Student: The target is single-stranded DNA-binding protein: MSGSVNKVILVGNLGKDPEVRRGQSGAKIVSFSLATSDTWNDRVSGERRERTEWHRIVIFNDRLADLAESFLRKGRKVYLEGALQTRKWTGQDGTENYTTEVIVDRFRGELVLLDSRPEGETQF

The starting nanobody, numbered sequentially, is: QVQLQESGGGSVQPGGSLTLSCAASGYTSSIYRMGWFRQAPGKENEGVAAINLVYGRLTYADSVKGRFTISRDNAKDTVYLRMNSLKPEDTAIYYCASRDIKNVRSGKWNYWGQGTQVTVSS

Computed backbone of the complex, before any changes:
Amino acid sequence: MSGSVNKVILVGNLGKDPEVRRGQSGAKIVSFSLATSDTWNDRVSGERRERTEWHRIVIFNDRLADLAESFLRKGRKVYLEGALQTRKWTGQDGTENYTTEVIVDRFRGELVLLDSRPEGETQF
Amino acid sequence: QVQLQESGGGSVQPGGSLTLSCAASGYTSSIYRMGWFRQAPGKENEGVAAINLVYGRLTYADSVKGRFTISRDNAKDTVYLRMNSLKPEDTAIYYCASRDIKNVRSGKWNYWGQGTQVTVSS
């Protein structure tokens, strides 16, 4: 049996505030969209170009979910490590659909806040 | 639940140095900030120094800047307060405190140690 690697590393900004829900066990689950952008100059026109990709992030890790809920807001910048997972779901018309997410699970993953400090923190 | 245990207190002459330690145990992954407070006889509890464990930012009261240094041991759940150039007015019971991630907005310090006495006198 061959070994494999399923690892995603992203640095980007949140598109909106995280959503918080509870799983079947009552465990906290935090999700958000993360934007990553590439910027380059067009070879012909010289114009600055930008391409943004949106990633769906789901955090099952208890500590990192608490961290995300407490500190992450729209526009905040993070470094994260997770894994790709594609889930299937059925639409109202019976159509099967697929959504790919970056999963930060209980045993693997990282979330590092890259902003300086939470807004409104008092001296003591 | 988190438990905090201070150590390193004692008596020293003016100009001397002491280092306080605060060991955290229990559910320490929930802690985002740790700090030191002090209470002199007849006075209110006041903040001395704090460290934000998420961003690494250090905070000091004006009265101790340049003399005290807060630091942490990344391999242990332990925070230190190195106190140099001690003055009689630094005499107090020093308390370690921690703030949980869930209390970012409220600013409440959730857990407190029992305190350790620091006495600065000739």

Tutor: All structures and outcomes here are computed predictions, with no experimental check.

Student: What happens with the binder changes R33→M in CDR1 and R99→Y in CDR3?

Tutor: The starting design has no reliable placement on the target, so neither arginine has known contacts. The pair scores below the start. Placement stays uncertain, leaving the drop unexplained.

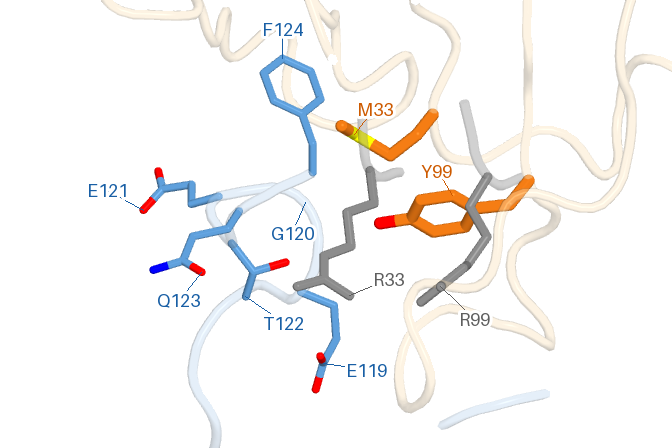
R33→M and R99→Y near target E119 to F124, with old side chains gray, new ones orange and target residues blue. The close-ups each come from a single predicted structure, whose polar contacts are dashed; the discussion ignores those that don't recur across predictions.

Student: What about S29→T in CDR1 with N52→S in CDR2?

Tutor: Their original contacts are likewise unknown. The result is about level with the start, which remains the running best. These mild polar swaps leave the docking unresolved.

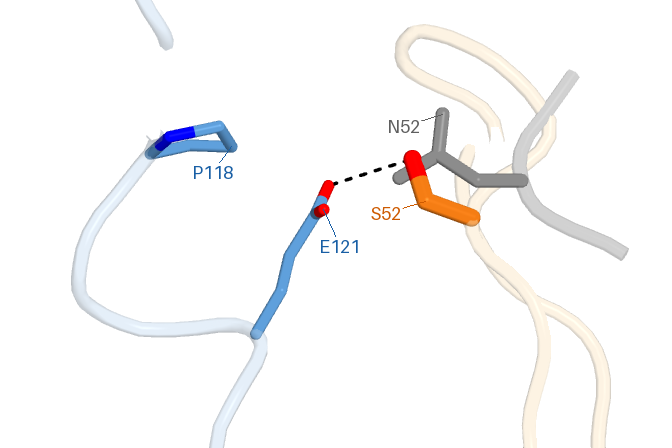
N52→S near target P118 and E121.

Student: And A50→P in CDR2 with I101→L in CDR3?

Tutor: Again there are no trustworthy contacts to begin from. The calculation disfavors the pair. Proline may strain the backbone, but no dependable structure emerges to support that.

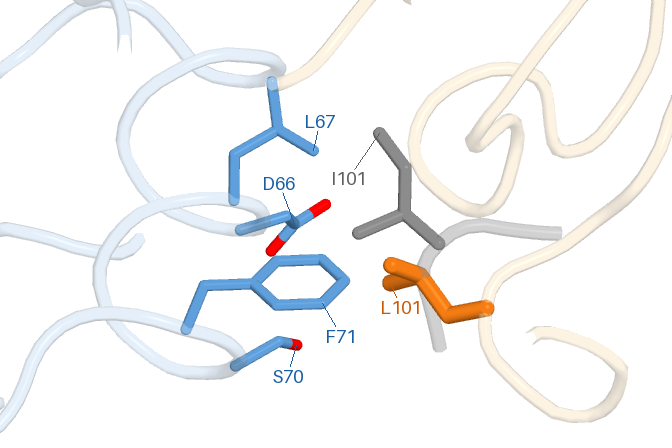
I101→L near target D66, L67, S70 and F71.

Student: Suppose each loop changes, with S29→D, T59→Q and W109→L?

Tutor: None of these has an established partner. The variant scores below the start and still has no clear position, so contacts cannot say why.

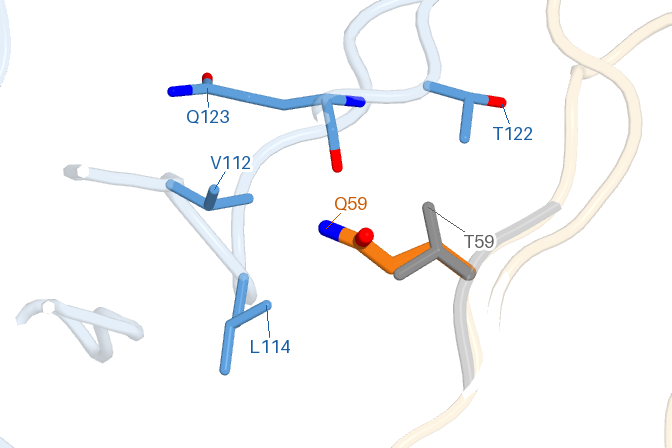
T59→Q near target V112, L114 and T122, with the old binder laid onto the new pose.

Student: How do Y55→W and G56→R in CDR2 fare?

Tutor: Neither old residue can be placed against the target. This pair is favored and becomes the running best, with a credible pose. W55 rests against target F71, L113 and R117 and hydrogen-bonds to the backbone of D115. R56 forms a salt bridge with target E110 and lies against V112. A broad ring on a hydrophobic patch and a matched charge plausibly anchor the loop, though their shares cannot be separated.

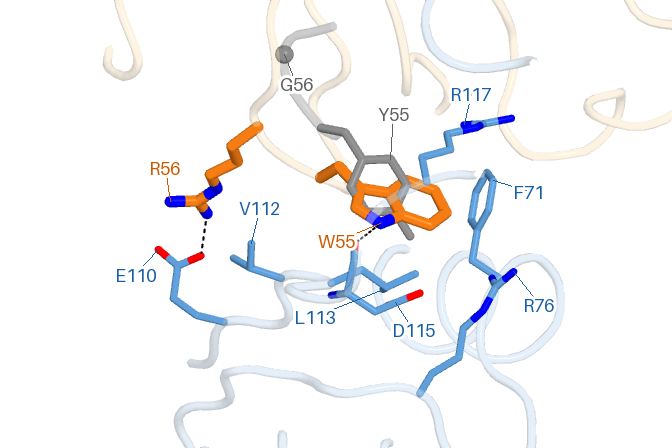
Y55→W and G56→R with target F71, E110, V112, L113, D115 and R117.

Student: From there, what do A50→V, W55→E and R56→Y do?

Tutor: A50 touches target F124, while W55 and R56 make the contacts just described. The trial scores far below the running best, and the pose becomes unreliable. Glutamate probably suits the hydrophobic patch poorly, and tyrosine cannot keep the salt bridge.

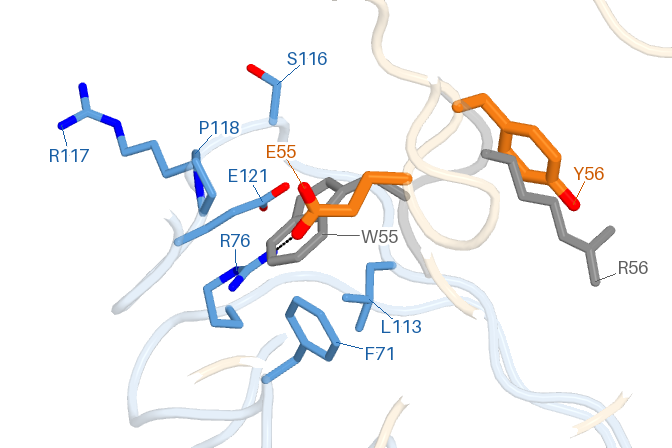
W55→E and R56→Y near target F71, R76 and L113.

Student: What about R33→I with N52→Y?

Tutor: R33 hydrogen-bonds to the backbone of target Q123, and N52 only grazes R117 and E121. The changes are disfavored. I33 just brushes target G120 and T122, while Y52 meets P118 and E121 and bonds to the T122 backbone. Binder R57 and R99 gain contacts nearby, but V54 loses target F71, and W55 loses R117 and its D115 bond. Gains along the target's tail may come at the hydrophobic patch's expense.

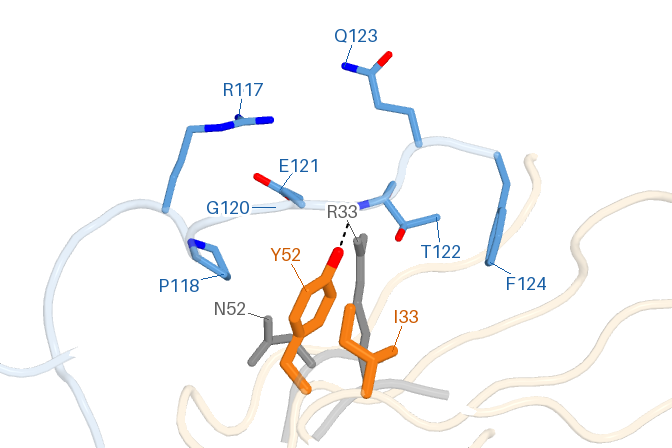
N52→Y and R33→I with target P118 and G120 to Q123.

Student: And S29→D, R57→N and T59→F together?

Tutor: S29 skims target R63, R57 hydrogen-bonds to the L114 backbone, and T59 sits against F124. The calculation strongly disfavors this set, and no convincing pose remains. Losing the arginine's reach or crowding F124 could be responsible.

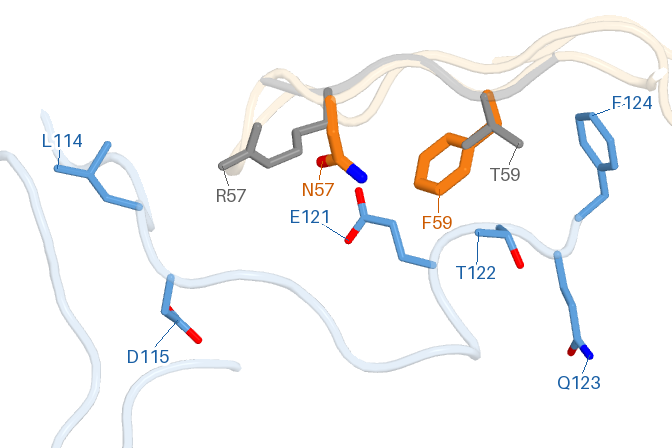
T59→F and R57→N near target L114 and F124, with the variant laid onto the earlier pose.

Student: What does V54→S in CDR2 do alone?

Tutor: V54 nestles among target L67, F71 and L113, and its backbone hydrogen-bonds to that of L113. Serine scores far below it, and the docking turns uncertain. A hydroxyl is probably costly to bury among these nonpolar side chains.

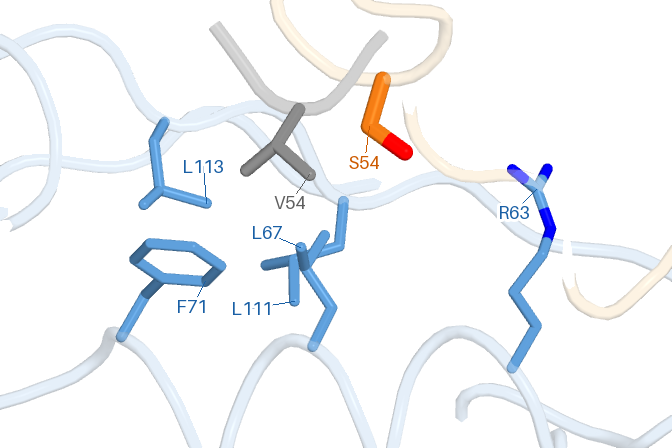
V54→S near target L67, F71 and L113.

Student: How about I31→M in CDR1, with I101→T and V104→A in CDR3?

Tutor: The I31 backbone hydrogen-bonds to target R63, I101 leans on D66 and L67, and V104 touches F71. This variant scores above the running best and replaces it. M31 and A104 keep those partners, T101 shifts to target S70, and binder R57 loses its L114 bond. Smaller CDR3 side chains may fit the target helix more comfortably, but no change is isolated.

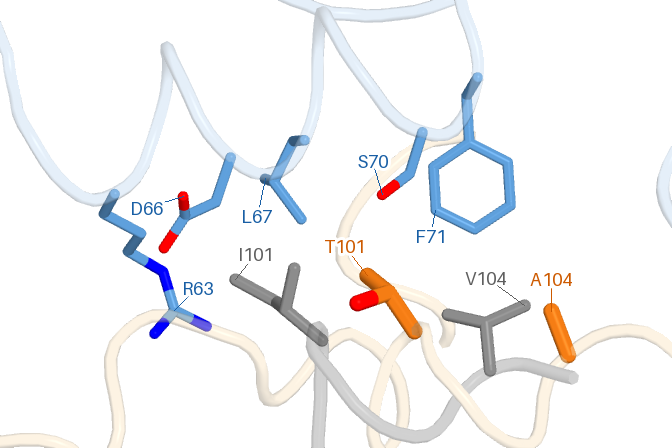
I101→T and V104→A with target D66, L67, S70 and F71.

Student: What follows from W55→Y, A104→P and K108→E?

Tutor: W55 now contacts target F71, L113 and P118, A104 touches F71, and K108 has no persistent partner. The combination is heavily disfavored. Y55 keeps only L113, and neither P104 nor E108 makes lasting contact. Uncovering F71 at both positions is a likely cause.

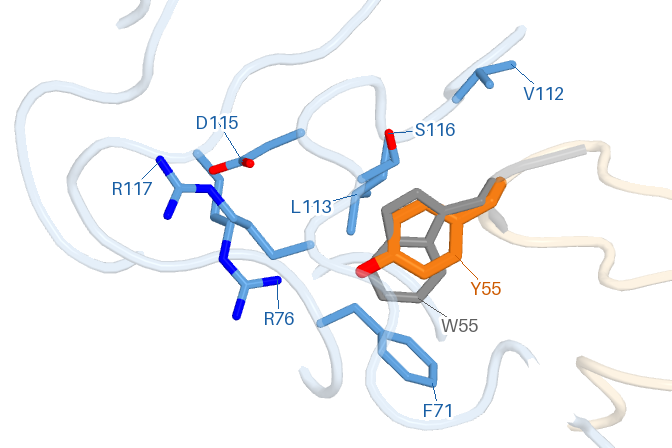
W55→Y with target F71 and L113.

Student: And W55→Y with the reversions M31→I and T101→I?

Tutor: W55 starts as before, with M31 bonded to target R63 and T101 against S70. This scores far below the running best. Y55 keeps F71 and L113 but not P118, and I31 scarcely reaches R63. I101 meets target R63, D66 and L67 and bonds through its backbone to S70. Elsewhere, binder V54 loses its L113 backbone bond, R56 leaves V112, and R105 nears the like-charged target R73. CDR2 seems less well seated, which the added CDR3 contacts apparently cannot offset.

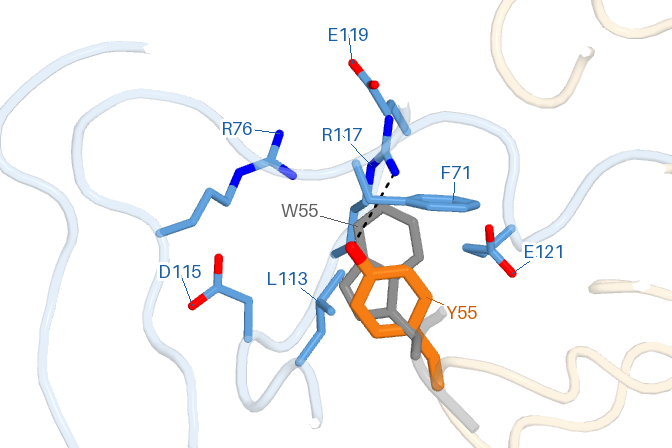
W55→Y with target F71, R76 and L113.

Student: What about S29→Q, W55→K and R57→F?

Tutor: S29 lies against target R63, W55 covers its hydrophobic patch, and R57 touches E121. The calculation disfavors the trio by a wide margin and cannot place it reliably. Lysine probably replaces the broad ring poorly, though the other changes may contribute.

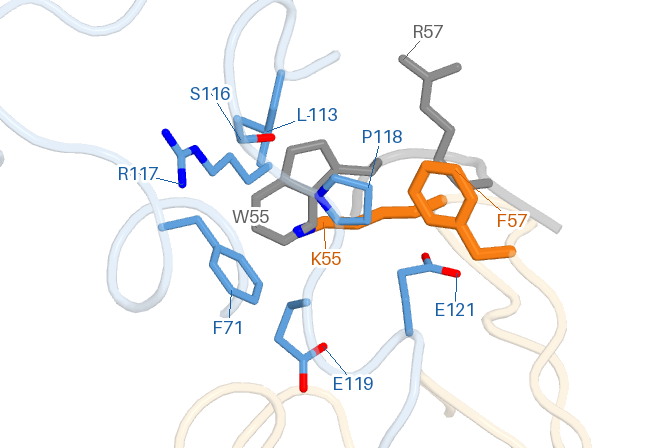
W55→K and R57→F near target F71, L113, P118 and E121.

Student: And V54→A alone?

Tutor: V54 still sits among target L67, F71 and L113, with its backbone bond to L113. Alanine is favored and becomes the running best. It keeps L67, F71 and the bond, giving up side-chain contact with L113. Serine is similarly small, so its drop probably reflects polarity, although that trial used an earlier design. A methyl may let the backbones pair comfortably without burying a hydroxyl.

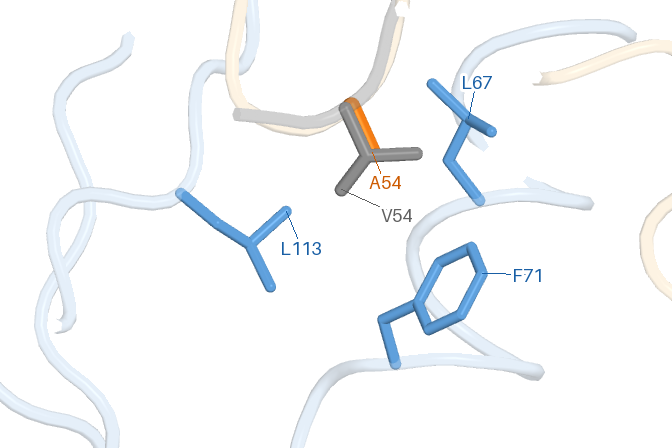
V54→A with target L67, F71 and L113.

Student: What do N52→D and W55→F do?

Tutor: N52 touches and hydrogen-bonds to target E121. W55 contacts F71, L113 and P118 and bonds to the D115 backbone. The pair scores below the running best. D52 has no stable partner, perhaps because E121 repels it. F55 meets target F71, L113, D115 and R117, but lacks tryptophan's ring NH for the hydrogen bond. Binder A54 also trades target L67 for L113, and T28 loses its bond to R63.

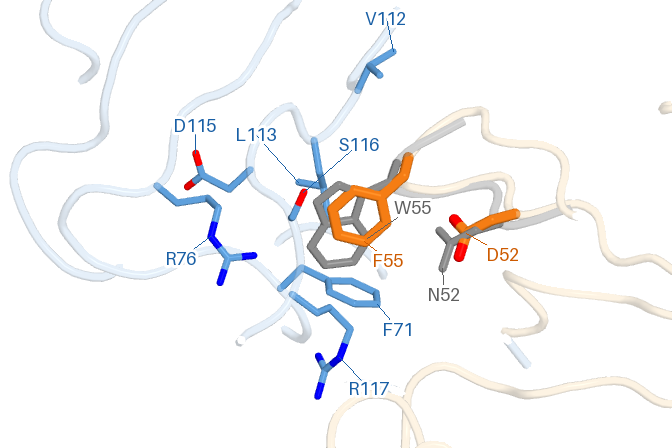
W55→F and N52→D near target F71, L113, D115 and R117.

Student: Which design is best overall?

Tutor: The one carrying I31→M, V54→A, Y55→W, G56→R, I101→T and V104→A. It scores far above the start, with moderate confidence in its predicted interface.

Its sequence is: QVQLQESGGGSVQPGGSLTLSCAASGYTSSMYRMGWFRQAPGKENEGVAAINLAWRRLTYADSVKGRFTISRDNAKDTVYLRMNSLKPEDTAIYYCASRDTKNARSGKWNYWGQGTQVTVSS

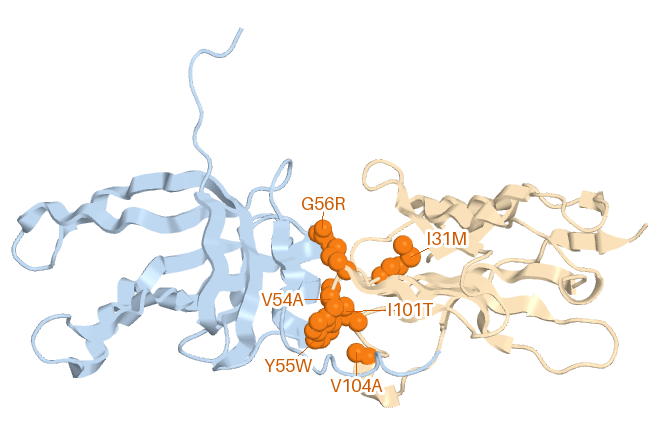
The final complex, with target pale blue, binder pale orange and side chains that differ from the start as orange spheres.

Student: So what does this target want from a binder?

Tutor: The predictions favor nonpolar cover for target L67, F71 and L113, centered on CDR2. That means a small nonpolar residue at binder 54, pairing its backbone with L113, and tryptophan at 55, also bonding to the D115 backbone. Arginine at 56 complements target E110. Binder Y32 and A104 add cover for F71, while the compact T101 meets S70.

Around that core, target R63 engages the backbones of binder T28 and M31 and the charge of framework D77, despite binder R72 nearby. Target E121 pairs with binder R33 and N52, and target F124 rests against binder F37, A50, T59 and W109.

The calculation argues against serine at 54, the clearest warning because it is tested alone. It also disfavors every variant that replaces W55, R33 or R57, including one that puts an acid beside target E121, though those verdicts come from combined changes.